The surface that the binder covered on bacterial phosphoribosylaminoimidazole synthetase brought together strands bearing aromatic side chains, a helical stretch rich in acidic ones, and the loops around them. The binder was a nanobody, with binding loops CDR1, CDR2 and CDR3.

Target sequence: MGNSDETKYSLKVDESYIVYGQHLYRGVLSYLILGNDENLPSWYPAELFEVTDSLLPLEWYYQFYGYENSISAVWGYKELVTIESHHDDLLEREDKAIRIFLKRKKEIDEFSE

Starting nanobody: QGQLVESGGGLVQPGGSLRLSCADAGDDVNPYPMAWYRQAPGKERELVARIGLLGTTYYADFVKGRFTISRDNAKSTLYLQMNSLKPEDTAMYYCARGDPYDLSADYKYWGQGTRVTVSA

Every structure and binding effect described here was computed, not measured. Residues were numbered sequentially along each chain, without an antibody scheme, and each round compared one replacement with the running best.

Round 1 made P100V in CDR3. The starting design had no reliable pose, so the proline's contacts were unknown. With the replacement applied, predicted binding went up, and the variant became the running best. V100 rested against target Y25 and W43. A compact hydrophobic side chain probably suited these rings, though freeing the backbone from proline may also have helped.

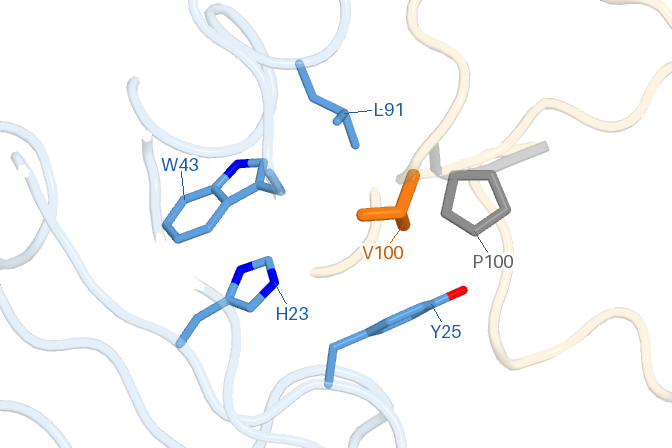
P100V, with the old side chain gray, the new one orange, and target H23, Y25, W43 and L91 blue. Here and below, any dashes link polar atoms that lie close in one sampled model; the text counts only contacts that most of the models share.

Round 2 made P33H in CDR1, where the proline grazed target L91 and E92. Built from the running best, this variant was the stronger predicted binder and was carried forward. H33 only brushed E92, while binder N30 lost its backbone hydrogen bond to target S70 and binder L103 left target S42. These contacts did not explain the gain.

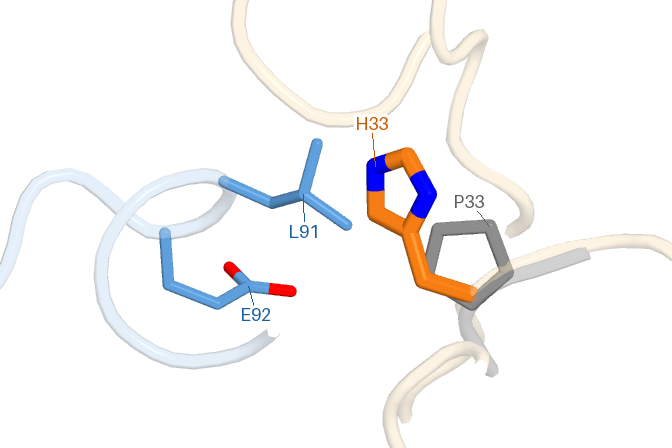
P33H beside target L91 and E92.

Round 3 made T56V in CDR2. The threonine lay against target S85 and D88, hydrogen bonding to D88 through both backbone and side chain. Adding T56V was expected to make binding far weaker, and no dependable pose emerged. Valine has nearly the same shape but no hydroxyl, suggesting that the side-chain bond mattered.

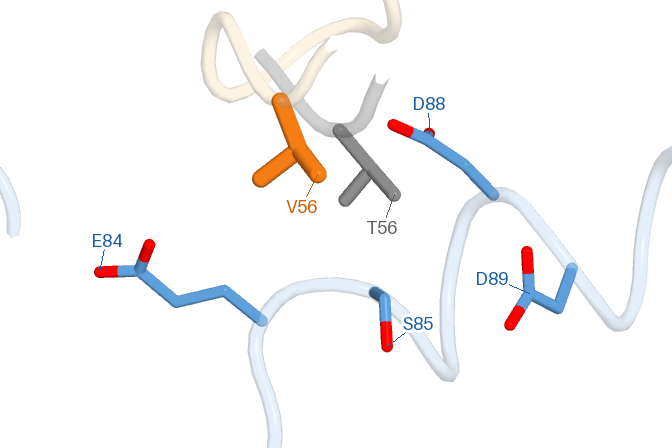
T56V with target E84, S85, D88 and D89.

Round 4 made V100W, replacing the valine that sat on target Y25 and W43. With this change, modelled binding went down sharply. The nanobody could not be placed with confidence, perhaps because the indole was too large for the space beside those rings.

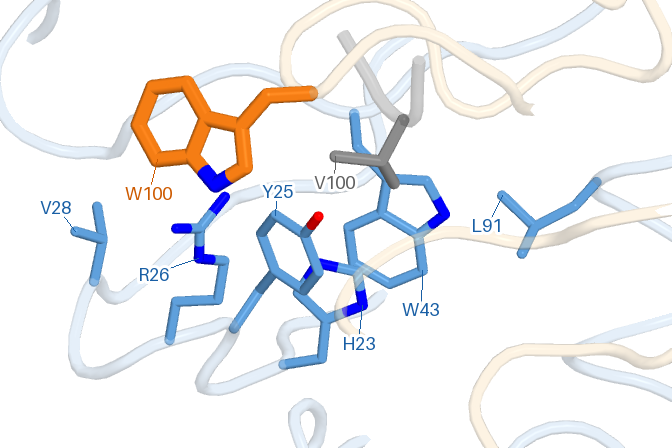
V100W laid onto the earlier design's pose, near target Y25, V28 and W43.

Round 5 tried V100Y at the same contact with target Y25 and W43. The variant was by far the weaker predicted binder. Y100 kept Y25 but lost W43. Binder H33 gained packing with target L91, but binder Y101 lost its contacts with target Y25 and S30, and binder Y32 its bond to target R26. The larger ring apparently displaced its neighbours.

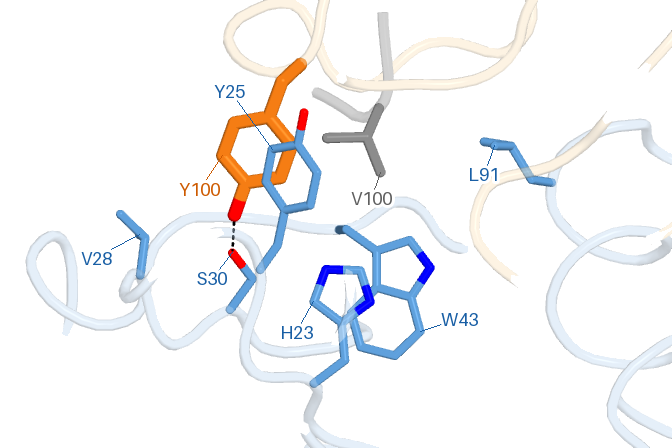
V100Y among target Y25, S30, W43 and L91.

Round 6 made N30S in CDR1, where the asparagine only just reached target S70. Adding it left computed binding about the same, so N30 stayed. S30 formed a backbone hydrogen bond to target S70, a kind of contact that needs no particular side chain.

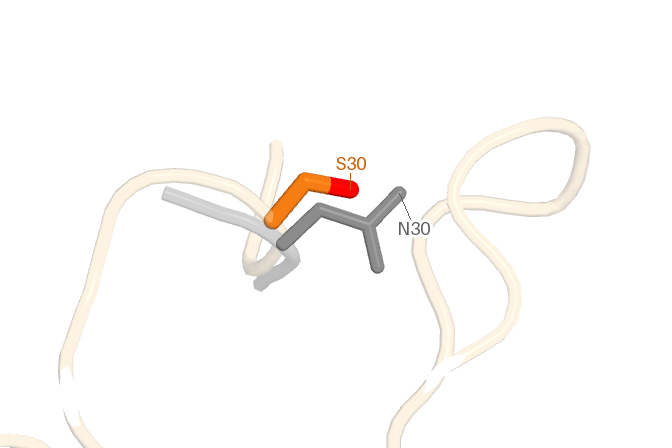
N30S, with no target residue close enough to be drawn.

Round 7 made Y101R in CDR3. The tyrosine nestled among target Y25, W43, Y44 and P45 and hydrogen bonded to target S30. Once the replacement was applied, predicted binding fell steeply, with no trustworthy pose. A flexible, charged chain was probably a poor substitute for a ring in this aromatic cluster.

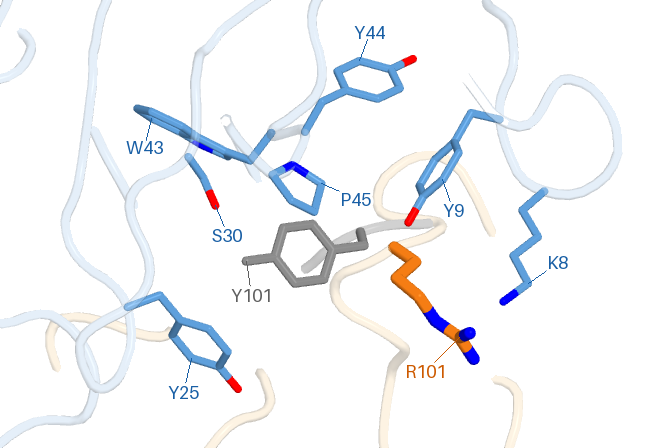
Y101R with target Y25, S30, W43, Y44 and P45.

Round 8 made V100I, again replacing the valine against target Y25 and W43. The variant was predicted to be neither stronger nor weaker, and V100 was retained. Isoleucine kept both contacts and also reached target H23 and L91. One extra carbon seemed to fit where aromatic rings had not, but brought no clear benefit.

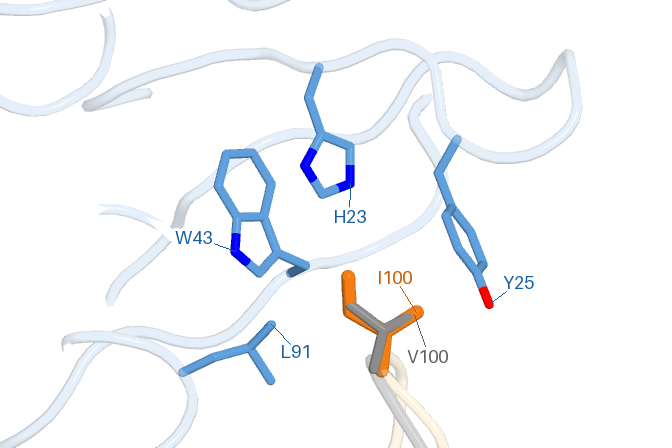
V100I beside target H23, Y25, W43 and L91.

Round 9 made Y101E, removing the ring that met the target's aromatic cluster and S30. Adding it was expected to weaken binding greatly. No reliable pose was found, plausibly because burying a carboxylate among largely nonpolar side chains is costly.

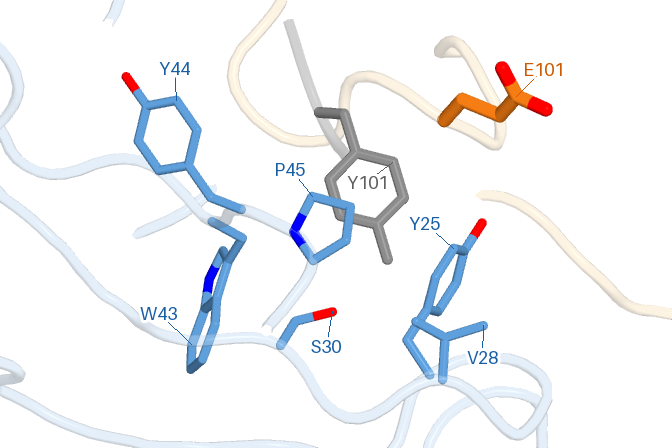
Y101E laid onto the earlier design's pose, near target Y25, S30, W43 and Y44.

Round 10 made L53T in CDR2. The leucine touched target Y25, I71, H87 and L91, and its backbone bonded to target D88. With threonine there, modelled binding dropped a long way and the pose became uncertain. The shorter, more polar side chain probably could not bridge the target's strand and helix.

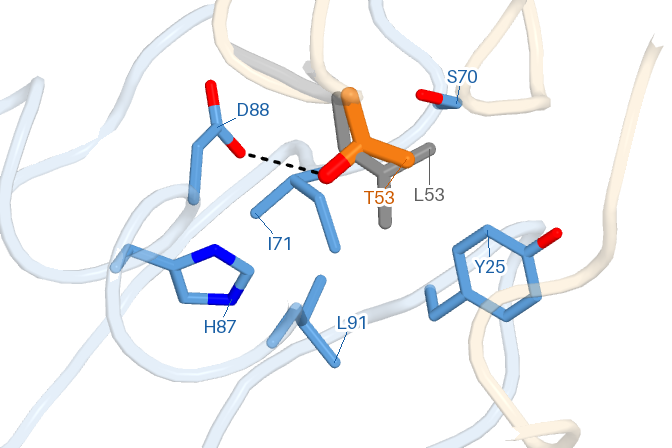
L53T among target Y25, I71, H87, D88 and L91.

Round 11 made T56F, at the threonine that contacted target S85 and bonded to D88. This variant was much the weaker predicted binder and had no settled pose. Phenylalanine added bulk and, like valine, lacked the hydroxyl, again pointing to a need for a small hydrogen bond donor.

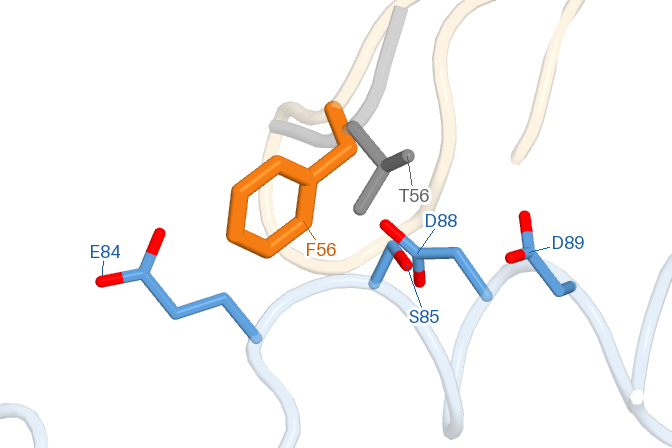
T56F near target E84, S85, D88 and D89.

Round 12 made Y32D in CDR1, where the tyrosine hydrogen bonded to target R26. Adding it made little difference to predicted binding, and Y32 was kept. D32 bonded to and lay against target Y25. Binder P31 traded its contacts with target Y25 and R26 for a backbone bond to S70, binder Y58 gained bonds to target D89, and binder R50 lost packing with target E92. Gains and losses may have cancelled.

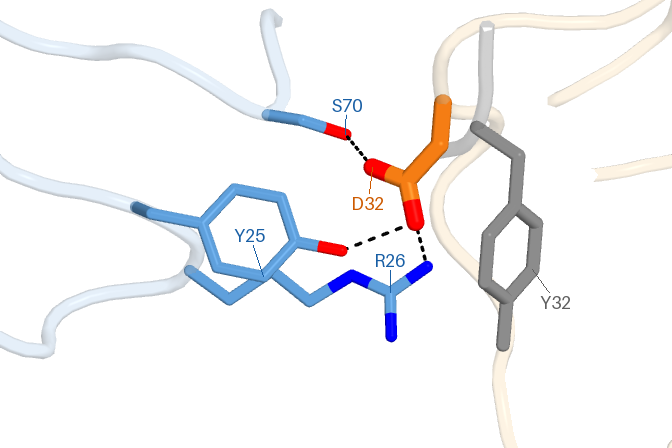
Y32D with target Y25, R26 and S70.

Round 13 made P31G in CDR1. The proline leaned on target R26, and its backbone bonded to target Y25. With this replacement, predicted binding went up greatly, giving a new running best. G31 kept the backbone bond, binder D27 gained a salt bridge with target R26, and binder N30 regained its backbone bond to target S70, although binder L53 lost target H87. Glycine's flexibility probably let the loop settle into a better fit.

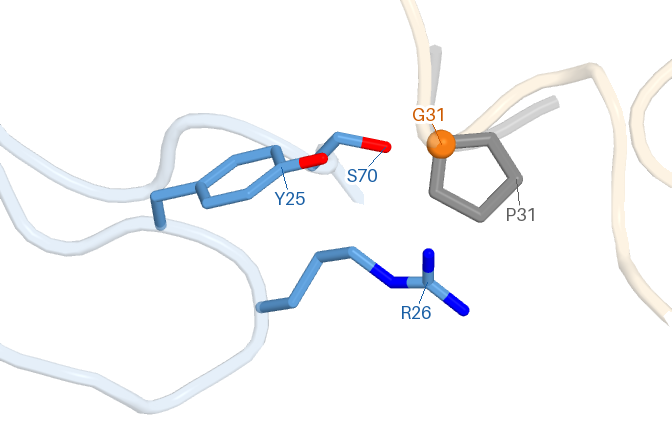
P31G beside target Y25, R26 and S70.

Round 14 made G52K in CDR2, where the glycine made glancing contact with target D88. Built on the design carrying G31, the variant was far the weaker binder in the model and could not be placed reliably. Despite the acidic surroundings, there was probably no room for lysine.

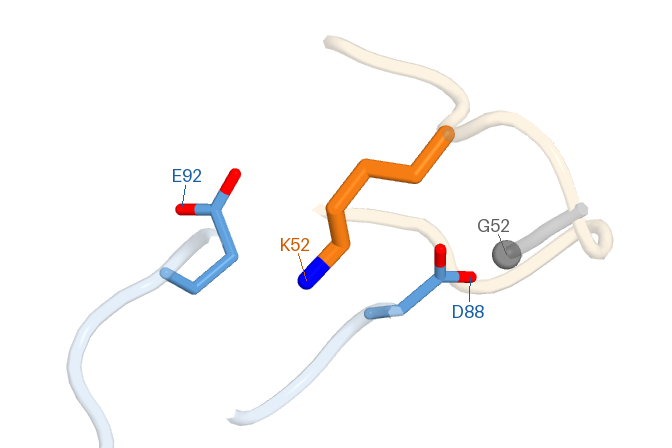
G52K near target D88 and E92.

Round 15 made Y101G, stripping away the side chain that met target Y25, S30, W43, Y44 and P45. The change was expected to make binding far weaker. G101 merely skimmed target K8 and W43, and binder N30 lost its bond to target S70. Binder H33 gained contacts with target L91 and E92, and binder L53 with H87, but these apparently could not make up for the ring.

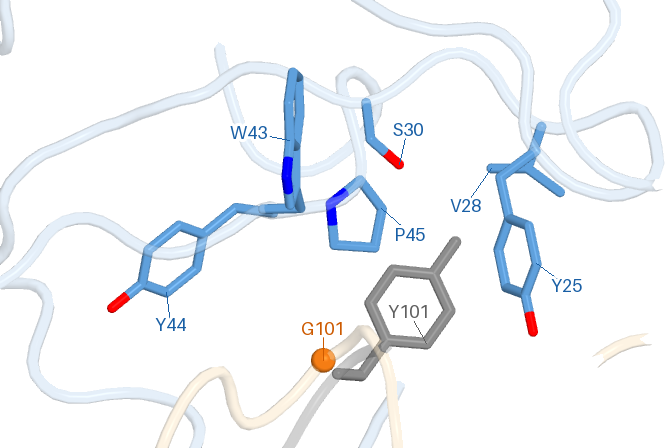
Y101G with target Y25, S30, W43, Y44 and P45.

Round 16 made L103D in CDR3. The leucine lay against target L91 and R93, with a backbone bond to R93. With aspartate there, computed binding stayed roughly flat, so L103 remained. D103 kept only the backbone bond. Binder A105 and Y107 gained packing with target R93 and E92 respectively, while binder L53 lost target L91. The new packing may have offset the losses.

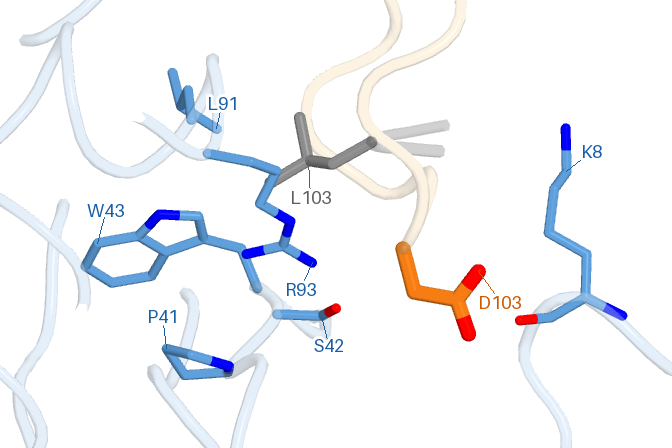
L103D among target S42, W43, L91 and R93.

The best design overall was that of round 13, carrying P31G/P33H/P100V. It was predicted to bind far better than the start, with a confidently modelled interface.

Final nanobody: QGQLVESGGGLVQPGGSLRLSCADAGDDVNGYHMAWYRQAPGKERELVARIGLLGTTYYADFVKGRFTISRDNAKSTLYLQMNSLKPEDTAMYYCARGDVYDLSADYKYWGQGTRVTVSA

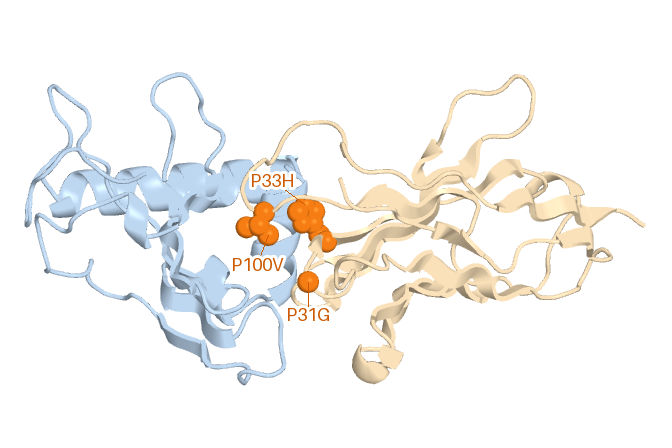
The final complex, with the target pale blue, the binder pale orange, and side chains differing from the start as orange spheres.

Against the target's aromatic strands, the predictions favored a compact aliphatic side chain, valine or isoleucine, at binder position 100 and tyrosine at 101. Along the helix they favored a hydrophobic leucine at 53, glycine at 52 and threonine's hydroxyl at 56. There the backbone of binder residues 53 to 56 bonded to target D88, and binder R50, never varied, formed salt bridges with target E92 and E94. In CDR1 they favored glycine at 31 and, for unclear reasons, histidine at 33 over proline. Binder positions 30, 32 and 103 each tolerated the one alternative tried. The predictions argued against aromatic bulk at 100, a charged or absent side chain at 101, a short polar one at 53, a long one at 52, and a nonpolar one at 56.